# Fitting a nanobody to a toxin

A threonine on one strand of the target, a toxin, forms backbone hydrogen bonds with the CDR3 loop of the starting nanobody. All structures and binding effects described here are computed, not measured.

Target sequence: MKFRFDVTKNSKLIEERGISFEQIIDAIEHGNVLATEIHHNIARYPNQYVFHIEIKNEVYSVPFVIEENGKTFFLKTIFPSRKARKKFLEKQNPGFDFSKPGLE

Starting nanobody: QLQLVESGGGLVQAGGSMRLSCAASGTINYYNFGWHRQAPGKQRELVARIAGSVTNYDDSVKGRFTISRDNTKNTVYLQMNSLKVEDTAVYYCAARDALLGAITGGYAYWGQGTQVTVSS

This is the structural model for those sequences.
């Protein structure tokens, strides 16, 4: 499993948002992926997915694409997400449906 | 391919406690887990799940069951307290790929199950 990202984008994320792709990758490797979803705007972003990652009680959403080898994830950006936090980090909420086994 | 083996089931009196274990054949860091159960004549139902530090429970077991994981031992646990006769079922440990779960659908890897019988 390999992760790639744009170094210039990473520097901008660190400066503007205080979060890096390295921190995201470390969280993934330690099992802190709360969920993975298909991108909501399939028409504009086909074949994009979103990781929802827990770091220090915050939730970050990380859009990514799977490269042609099927084994490399290219991370596009990182943004904090109150919606994802409510859905996946906070306790039982309307967004989690026990009748549907873990889809989305 | 990840293999899962449940253990710890058996006979217990109502009000009692029991701990189930789910041993995985390899690293569990990239997987989310759920304990499911199936009572006779009923559909299999998810009762507890764990993803990262987050746990979620079905209302029928909330406050009585606790799911946990130990990534260094590649093992997932279900602590069951205040057991009721209606908790009688075969309990299954199941895993889904945490990275690609939205693409592959629900839980893809299942153990053989362990019987839990709660007597009154």
């Amino acid at each position: 499993m390999k992760f790639r990202f744009d170094v210039t984008k990473n520097s901008k994320l660190i400066e503007e948002r205080g979060i890096s792709f390295e921190q995201i990758i470390d969280a993934i490797e330690h099992g802190n992926v709360l969920a993975t979803e298909i991108h909501h705007n399939i028409a504009r972003y086909p074949n994009q997915y979103v990781f929802h990652i827990e770091i220090k009680n915050e939730v970050y959403s990380v859009p990514f694409v799977i490269e042609e080898n099927g084994k490399t994830f290219f991370l596009k950006t990182i943004f904090p997400s109150r919606k994802a936090r409510k859905k996946f980090l906070e306790k039982q909420n309307p967004g989690f449906d026990f009748s549907k086994p873990g889809l989305e | 391919q990840l293999q899962l083996v449940e253990s710890g089931g058996g006979l217990v009196q109502a009000g009692g406690s029991m701990r189930l274990s789910c041993a995985a054949s390899g690293t569990i860091n990239y997987y989310n887990f759920g304990w499911h159960r199936q009572a006779p004549g009923k559909q299999r139902e998810l009762v507890a799940r764990i993803a990262g530090s987050v746990t979620n429970y079905d209302d029928s077991v909330k406050g009585r069951f606790t799911i946990s994981r130990d990534n260094t031992k590649n093992t997932v646990y279900l602590q069951m307290n205040s057991l009721k006769v209606e908790d009688t079922a075969v309990y299954y440990c199941a895993a889904r790929d945490a990275l690609l779960g939205a693409i592959t659908g629900g839980y893809a890897y299942w153990g053989q199950g362990t019987q839990v019988t709660v007597s009154s």

Numbering is sequential along each chain, which makes that threonine the target's T36. Each mutant is built from the incumbent, the best nanobody so far, and compared with it.

## The edge of CDR2

Does the Y57M mutant retain less predicted affinity than the incumbent? No, it retains about the same. The binder's Y57 only grazes target F98, and methionine does likewise. The binder's A102 gains contact with target T36, but to no clear benefit, and the starting design stays.

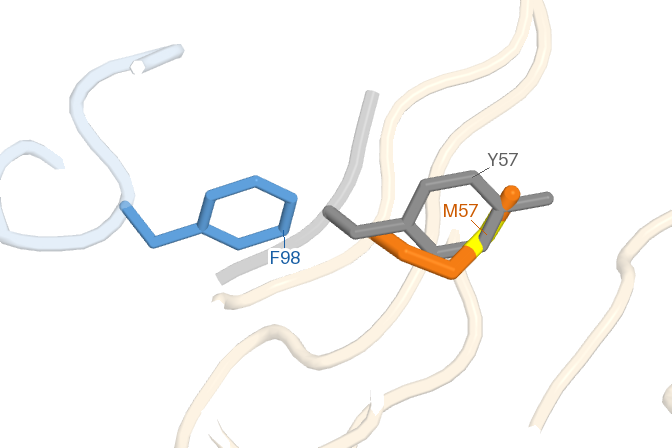
Y57M beside target F98, with the old side chain gray, the new one orange and the target blue. Each close-up shows one of several predicted models, with close polar atoms joined by dashes; the text counts only contacts that most of the models share.

A quick check on Y57L: gain, loss or wash? A predicted wash, so it is not kept. Leucine brushes target N93 and F98. New contacts appear elsewhere, while the binder's S53 loses its backbone hydrogen bond to target E54. Position 57 seems too peripheral for these hydrophobic swaps to matter.

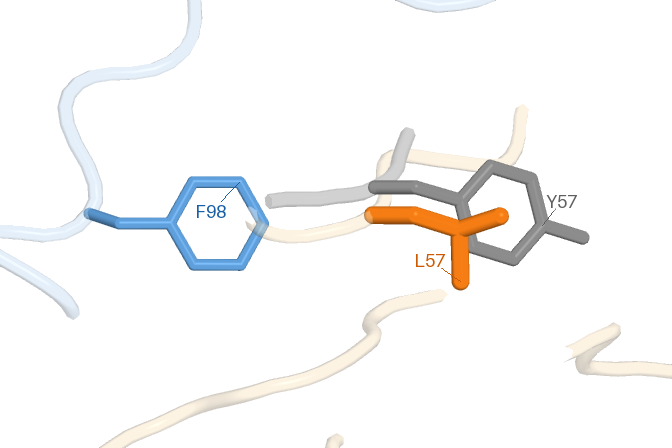
Y57L beside target F98.

## Along CDR3

Could A102S be a favourable change for binding? It is predicted to be neutral, and alanine stays. That alanine lies lightly against target T36 and E37, while serine forms a hydrogen bond to the T36 backbone. The bond may only repay the cost of taking a hydroxyl out of water.

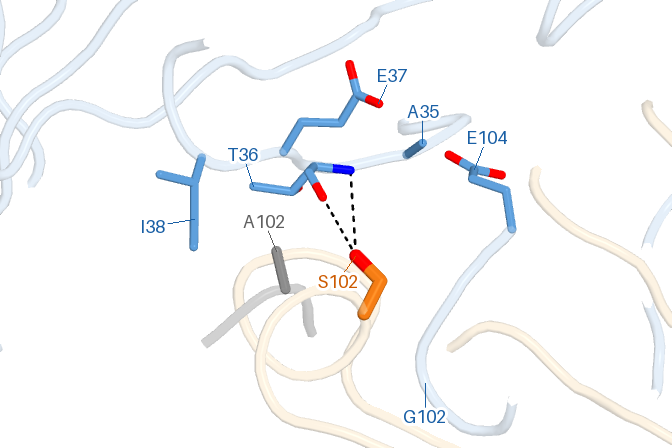
A102S with target A35, T36, E37 and I38.

Should L100F be avoided? Yes, predicted binding drops. The binder's L100 rests against target F73, whereas the mutant cannot be placed reliably on the target. A rigid ring may fit less well than leucine, but there are no dependable contacts to show it.

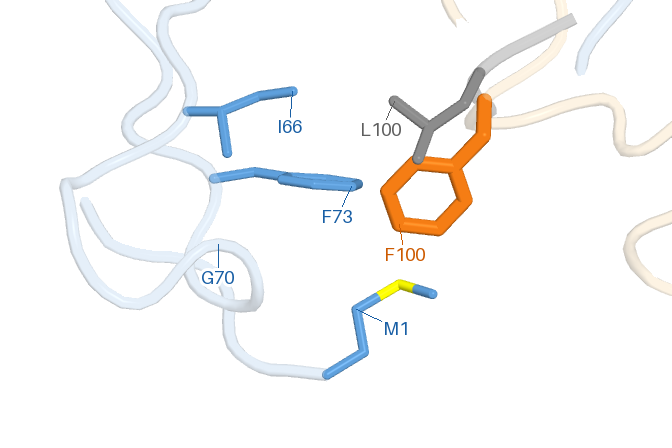
L100F with target M1, I66, G70 and F73.

If the incumbent acquires R96E, which way is binding expected to move? Upward, and this mutant becomes the incumbent. Arginine skims G102, L103 and E104 at the end of the target chain, while glutamate makes no lasting contact.

Elsewhere, the binder's N32 gains a hydrogen bond to the backbone of target V33 and its A102 settles against target T36, although its L99 loses a backbone hydrogen bond to that threonine. The benefit may be indirect, arising from how CDR3 sits.

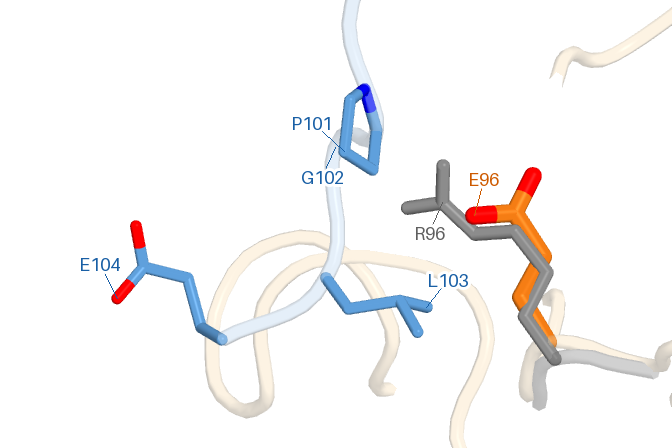
R96E with target P101, G102, L103 and E104.

Does G105N leave the nanobody with less predicted affinity? No, about the same, and it is not adopted. Glycine grazes target L103 and E104, and asparagine only L103. The binder's A102 loses contact with target T36 at no evident cost. The added amide apparently finds no useful partner.

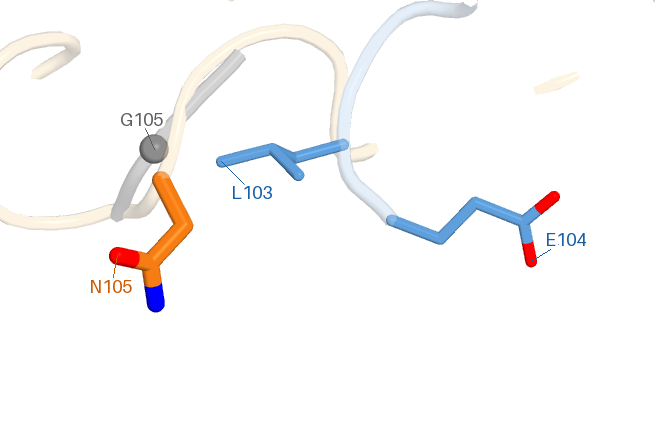
G105N with target L103 and E104.

## Across the three loops

Is G52R a gain, a loss or a wash? A large predicted loss. In CDR2, the binder's G52 lies close to target G31 through L34 and to E54. With arginine, no trustworthy bound arrangement emerges. Glycine has no side chain, so the likely explanation is that a long, charged one has no room here.

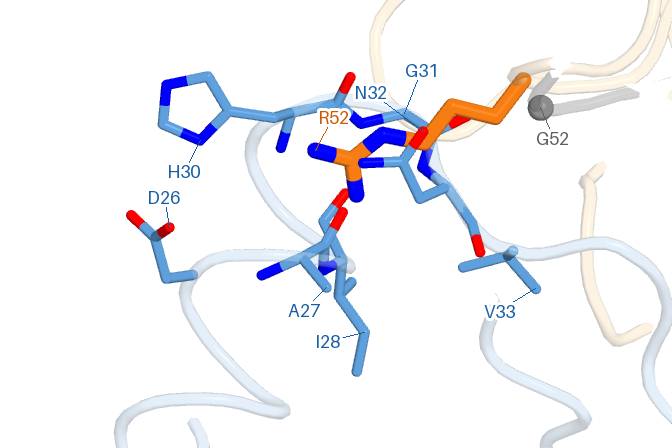
G52R laid onto the earlier design's pose, with target D26, A27, I28 and H30 through V33.

Might L100F be favourable now that the binder carries E96? No, the prediction is again unfavourable, and leucine stays. This time the ring can be placed, reaching target M1 and I66 as well as leucine's partner F73. The binder's R49 also gains a hydrogen bond to the backbone of target L34. These additions do not explain the loss, and they show that touching more of the target need not mean fitting it better.

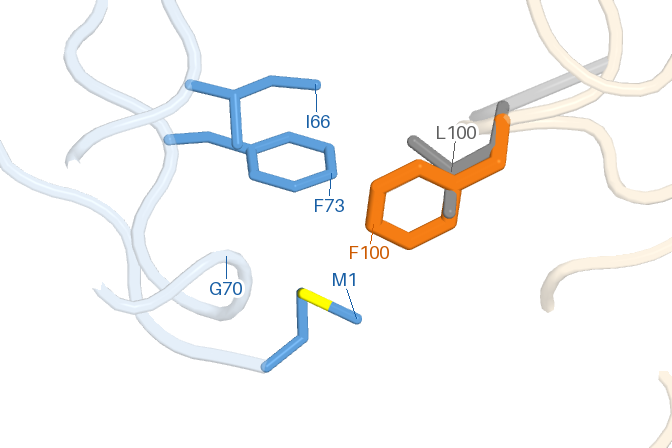
L100F with target M1, I66, G70 and F73.

Is N29H a mutation to avoid? Yes, modelled binding drops. At this CDR1 position, both asparagine and histidine lie against target E29 and hydrogen-bond to its backbone. The binder's L99 regains its backbone bond to target T36, while its R49 loses contact with target F96. That loss may contribute, but the local contacts offer no explanation.

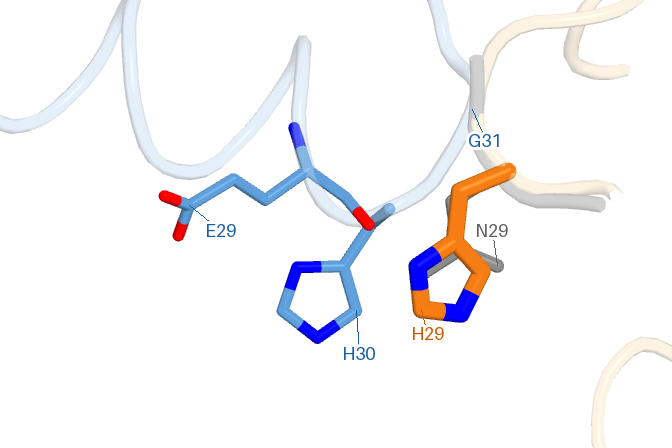
N29H with target E29, H30 and G31.

Suppose the incumbent acquires R49F: where does predicted binding go? Downward, so arginine stays. The binder's R49, in CDR2, lies against target F96, a pairing that suits a flat, positively charged group and an aromatic ring. Phenylalanine instead meets target Q92, N93 and P94.

The nanobody shifts, picking up other contacts with target Q92, F96 and F98 but losing the backbone bond between its S53 and target E54. The new arrangement seems a poor exchange for the old.

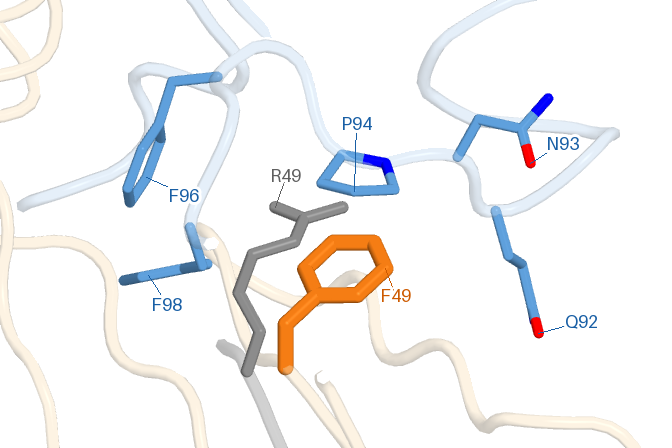
R49F with target Q92, N93, P94, F96 and F98.

## Facing the strand around target T36

Does the G101S mutant retain less predicted affinity than the incumbent? No, it holds more and takes over. Glycine at this CDR3 position has no stable target contact, and serine only just reaches target T36. So light a touch hardly explains the gain. Serine is less flexible than glycine and may steady the loop.

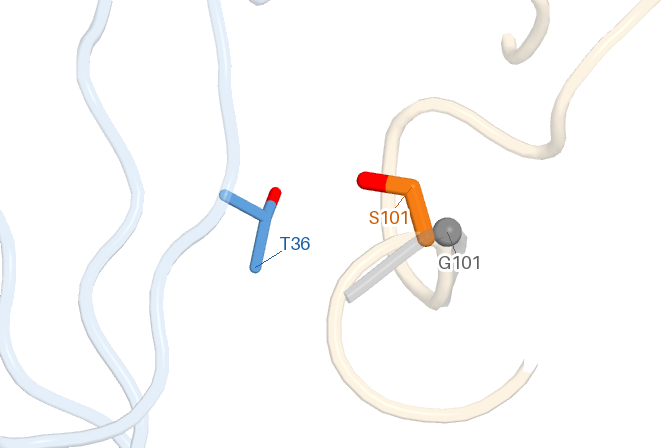
G101S beside target T36.

What about N32H: gain, loss or wash? A predicted gain, and it is carried forward. In CDR1, histidine preserves asparagine's hydrogen bond to the backbone of target V33 and adds contact with target L34.

The nanobody shifts, bringing its L99 against target V33. Its L46 and A51 leave target F98 and L34, respectively, and its S53 loses the backbone bond to target E54. A ring that can both bond and pack plausibly helps, though the wider movement makes the cause uncertain.

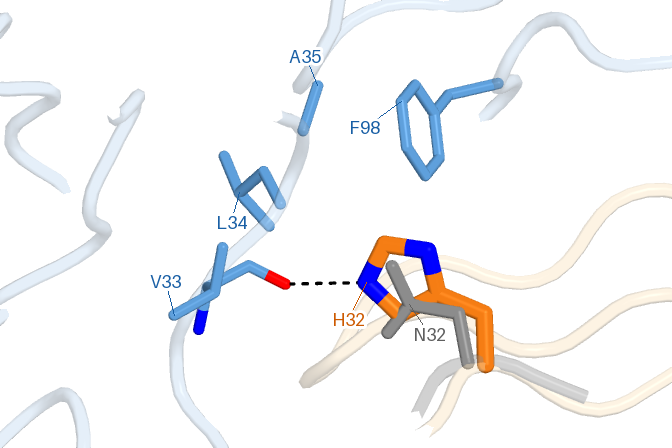
N32H with target V33, L34, A35 and F98.

Would A102P be favourable for binding? Yes, it is predicted to be, and the mutant becomes the incumbent. Alanine by now sits against target T36 and E37. Proline keeps both and extends to target I38 and Y49, although the binder's L99 loses contact with target V33.

Proline adds nonpolar surface and restricts the backbone, and either could help. Serine was neutral here in the starting design, which suggests that shape matters more than an extra hydrogen bond.

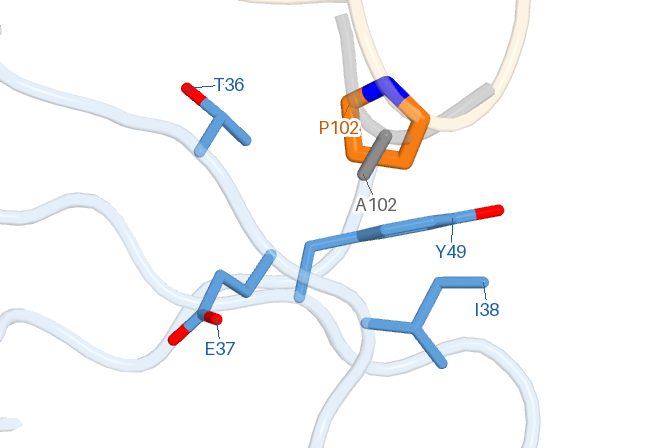
A102P with target T36, E37, I38 and Y49.

## CDR2 and the neighbouring CDR3 contacts

Should Y57F be avoided? Not necessarily; it is predicted to be neutral, and the incumbent stands. The binder's tyrosine now has no persistent target contact, and phenylalanine merely brushes target F98. Framework R69 gains contact with target G31. Like methionine and leucine, phenylalanine suggests a tolerant position.

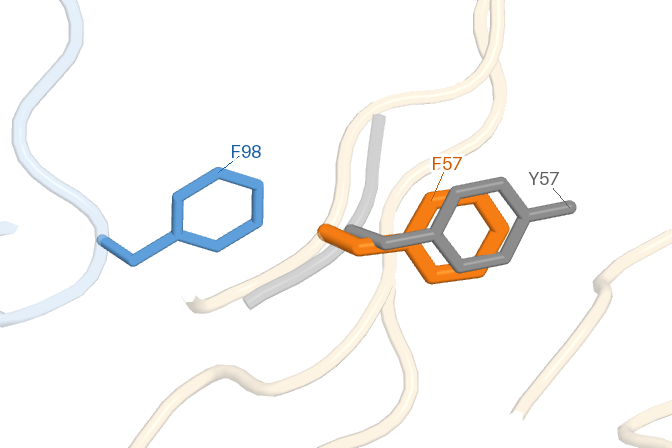
Y57F beside target F98.

Were the incumbent to acquire A98Y, which way would predicted binding move? Sharply downward. In CDR3, alanine nestles against target V33 and makes a backbone hydrogen bond to target T36. Tyrosine keeps both, presses on target G31 and bonds to the backbones of target I28 and G31.

However, the binder's L99 loses target I28, and its L100 loses target F73. The bulky ring probably displaces these leucines, whose hydrophobic contacts may be worth more than the new bonds.

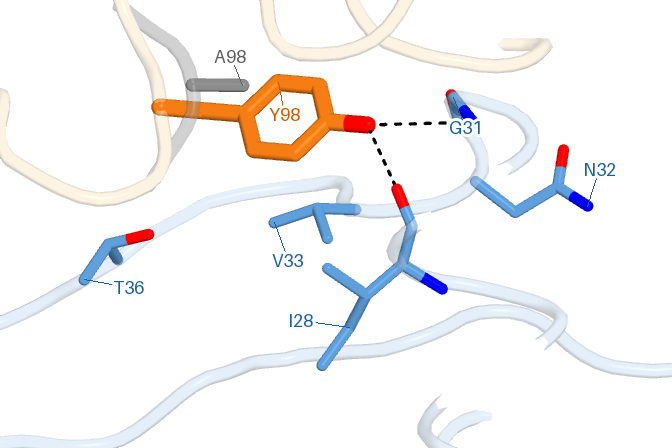
A98Y with target I28, G31, N32, V33 and T36.

Does the S53L mutant keep less predicted affinity than the incumbent? Yes, it keeps less. The CDR2 serine hydrogen-bonds to target E54, which leucine only grazes. The binder's L99 regains contact with target V33, but that apparently cannot offset depriving a carboxylate of its polar partner.

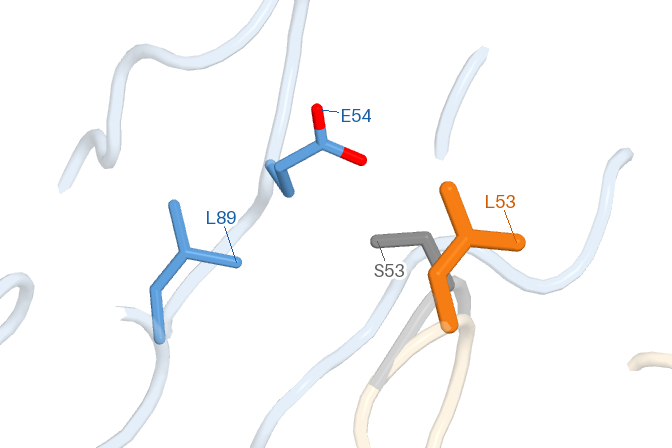
S53L with target E54 and L89.

## The whole interface

The best design carries N32H/R96E/G101S/A102P. It is predicted to bind far better than the starting nanobody, and its interface is modelled with confidence.

Final sequence: QLQLVESGGGLVQAGGSMRLSCAASGTINYYHFGWHRQAPGKQRELVARIAGSVTNYDDSVKGRFTISRDNTKNTVYLQMNSLKVEDTAVYYCAAEDALLSPITGGYAYWGQGTQVTVSS

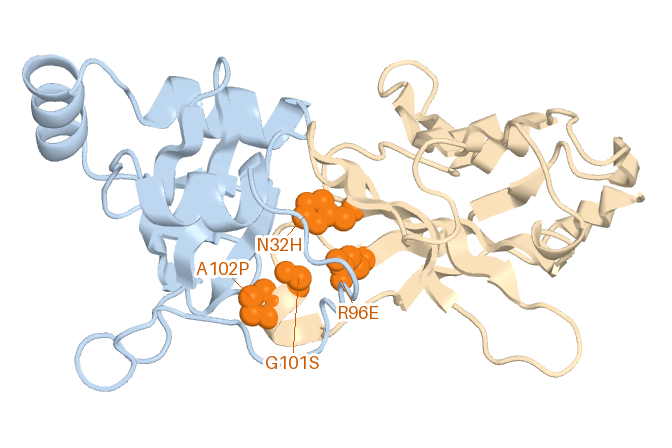
The final complex, with the target pale blue, the binder pale orange and the side chains of N32H/R96E/G101S/A102P as orange spheres.

The predictions favour a closely fitted, largely nonpolar CDR3. A small A98 and its neighbour L99 make backbone hydrogen bonds to target T36. The binder's L99 lies among target M1, I28, F51 and F73, and its L100 also meets F73. Its P102 covers target T36 through I38 and joins I103 against target Y49. The binder's E96 and S101 are favoured despite little direct contact.

Around this core, the predictions favour hydrogen-bonding side chains. The binder's N29, H32 and framework N71 reach the backbones of target E29, V33 and H30, respectively, and its S53 pairs with target E54. Further packing comes from the binder's Y30 on target M1, I28 and E29, its R49 on target F96 and its V54 on target L89.

They disfavour bulky replacements for the binder's G52 and A98 most strongly, and also phenylalanine at 49 or 100, histidine at 29 and leucine at 53. The mutations tried at binder positions 57 and 105 make little predicted difference.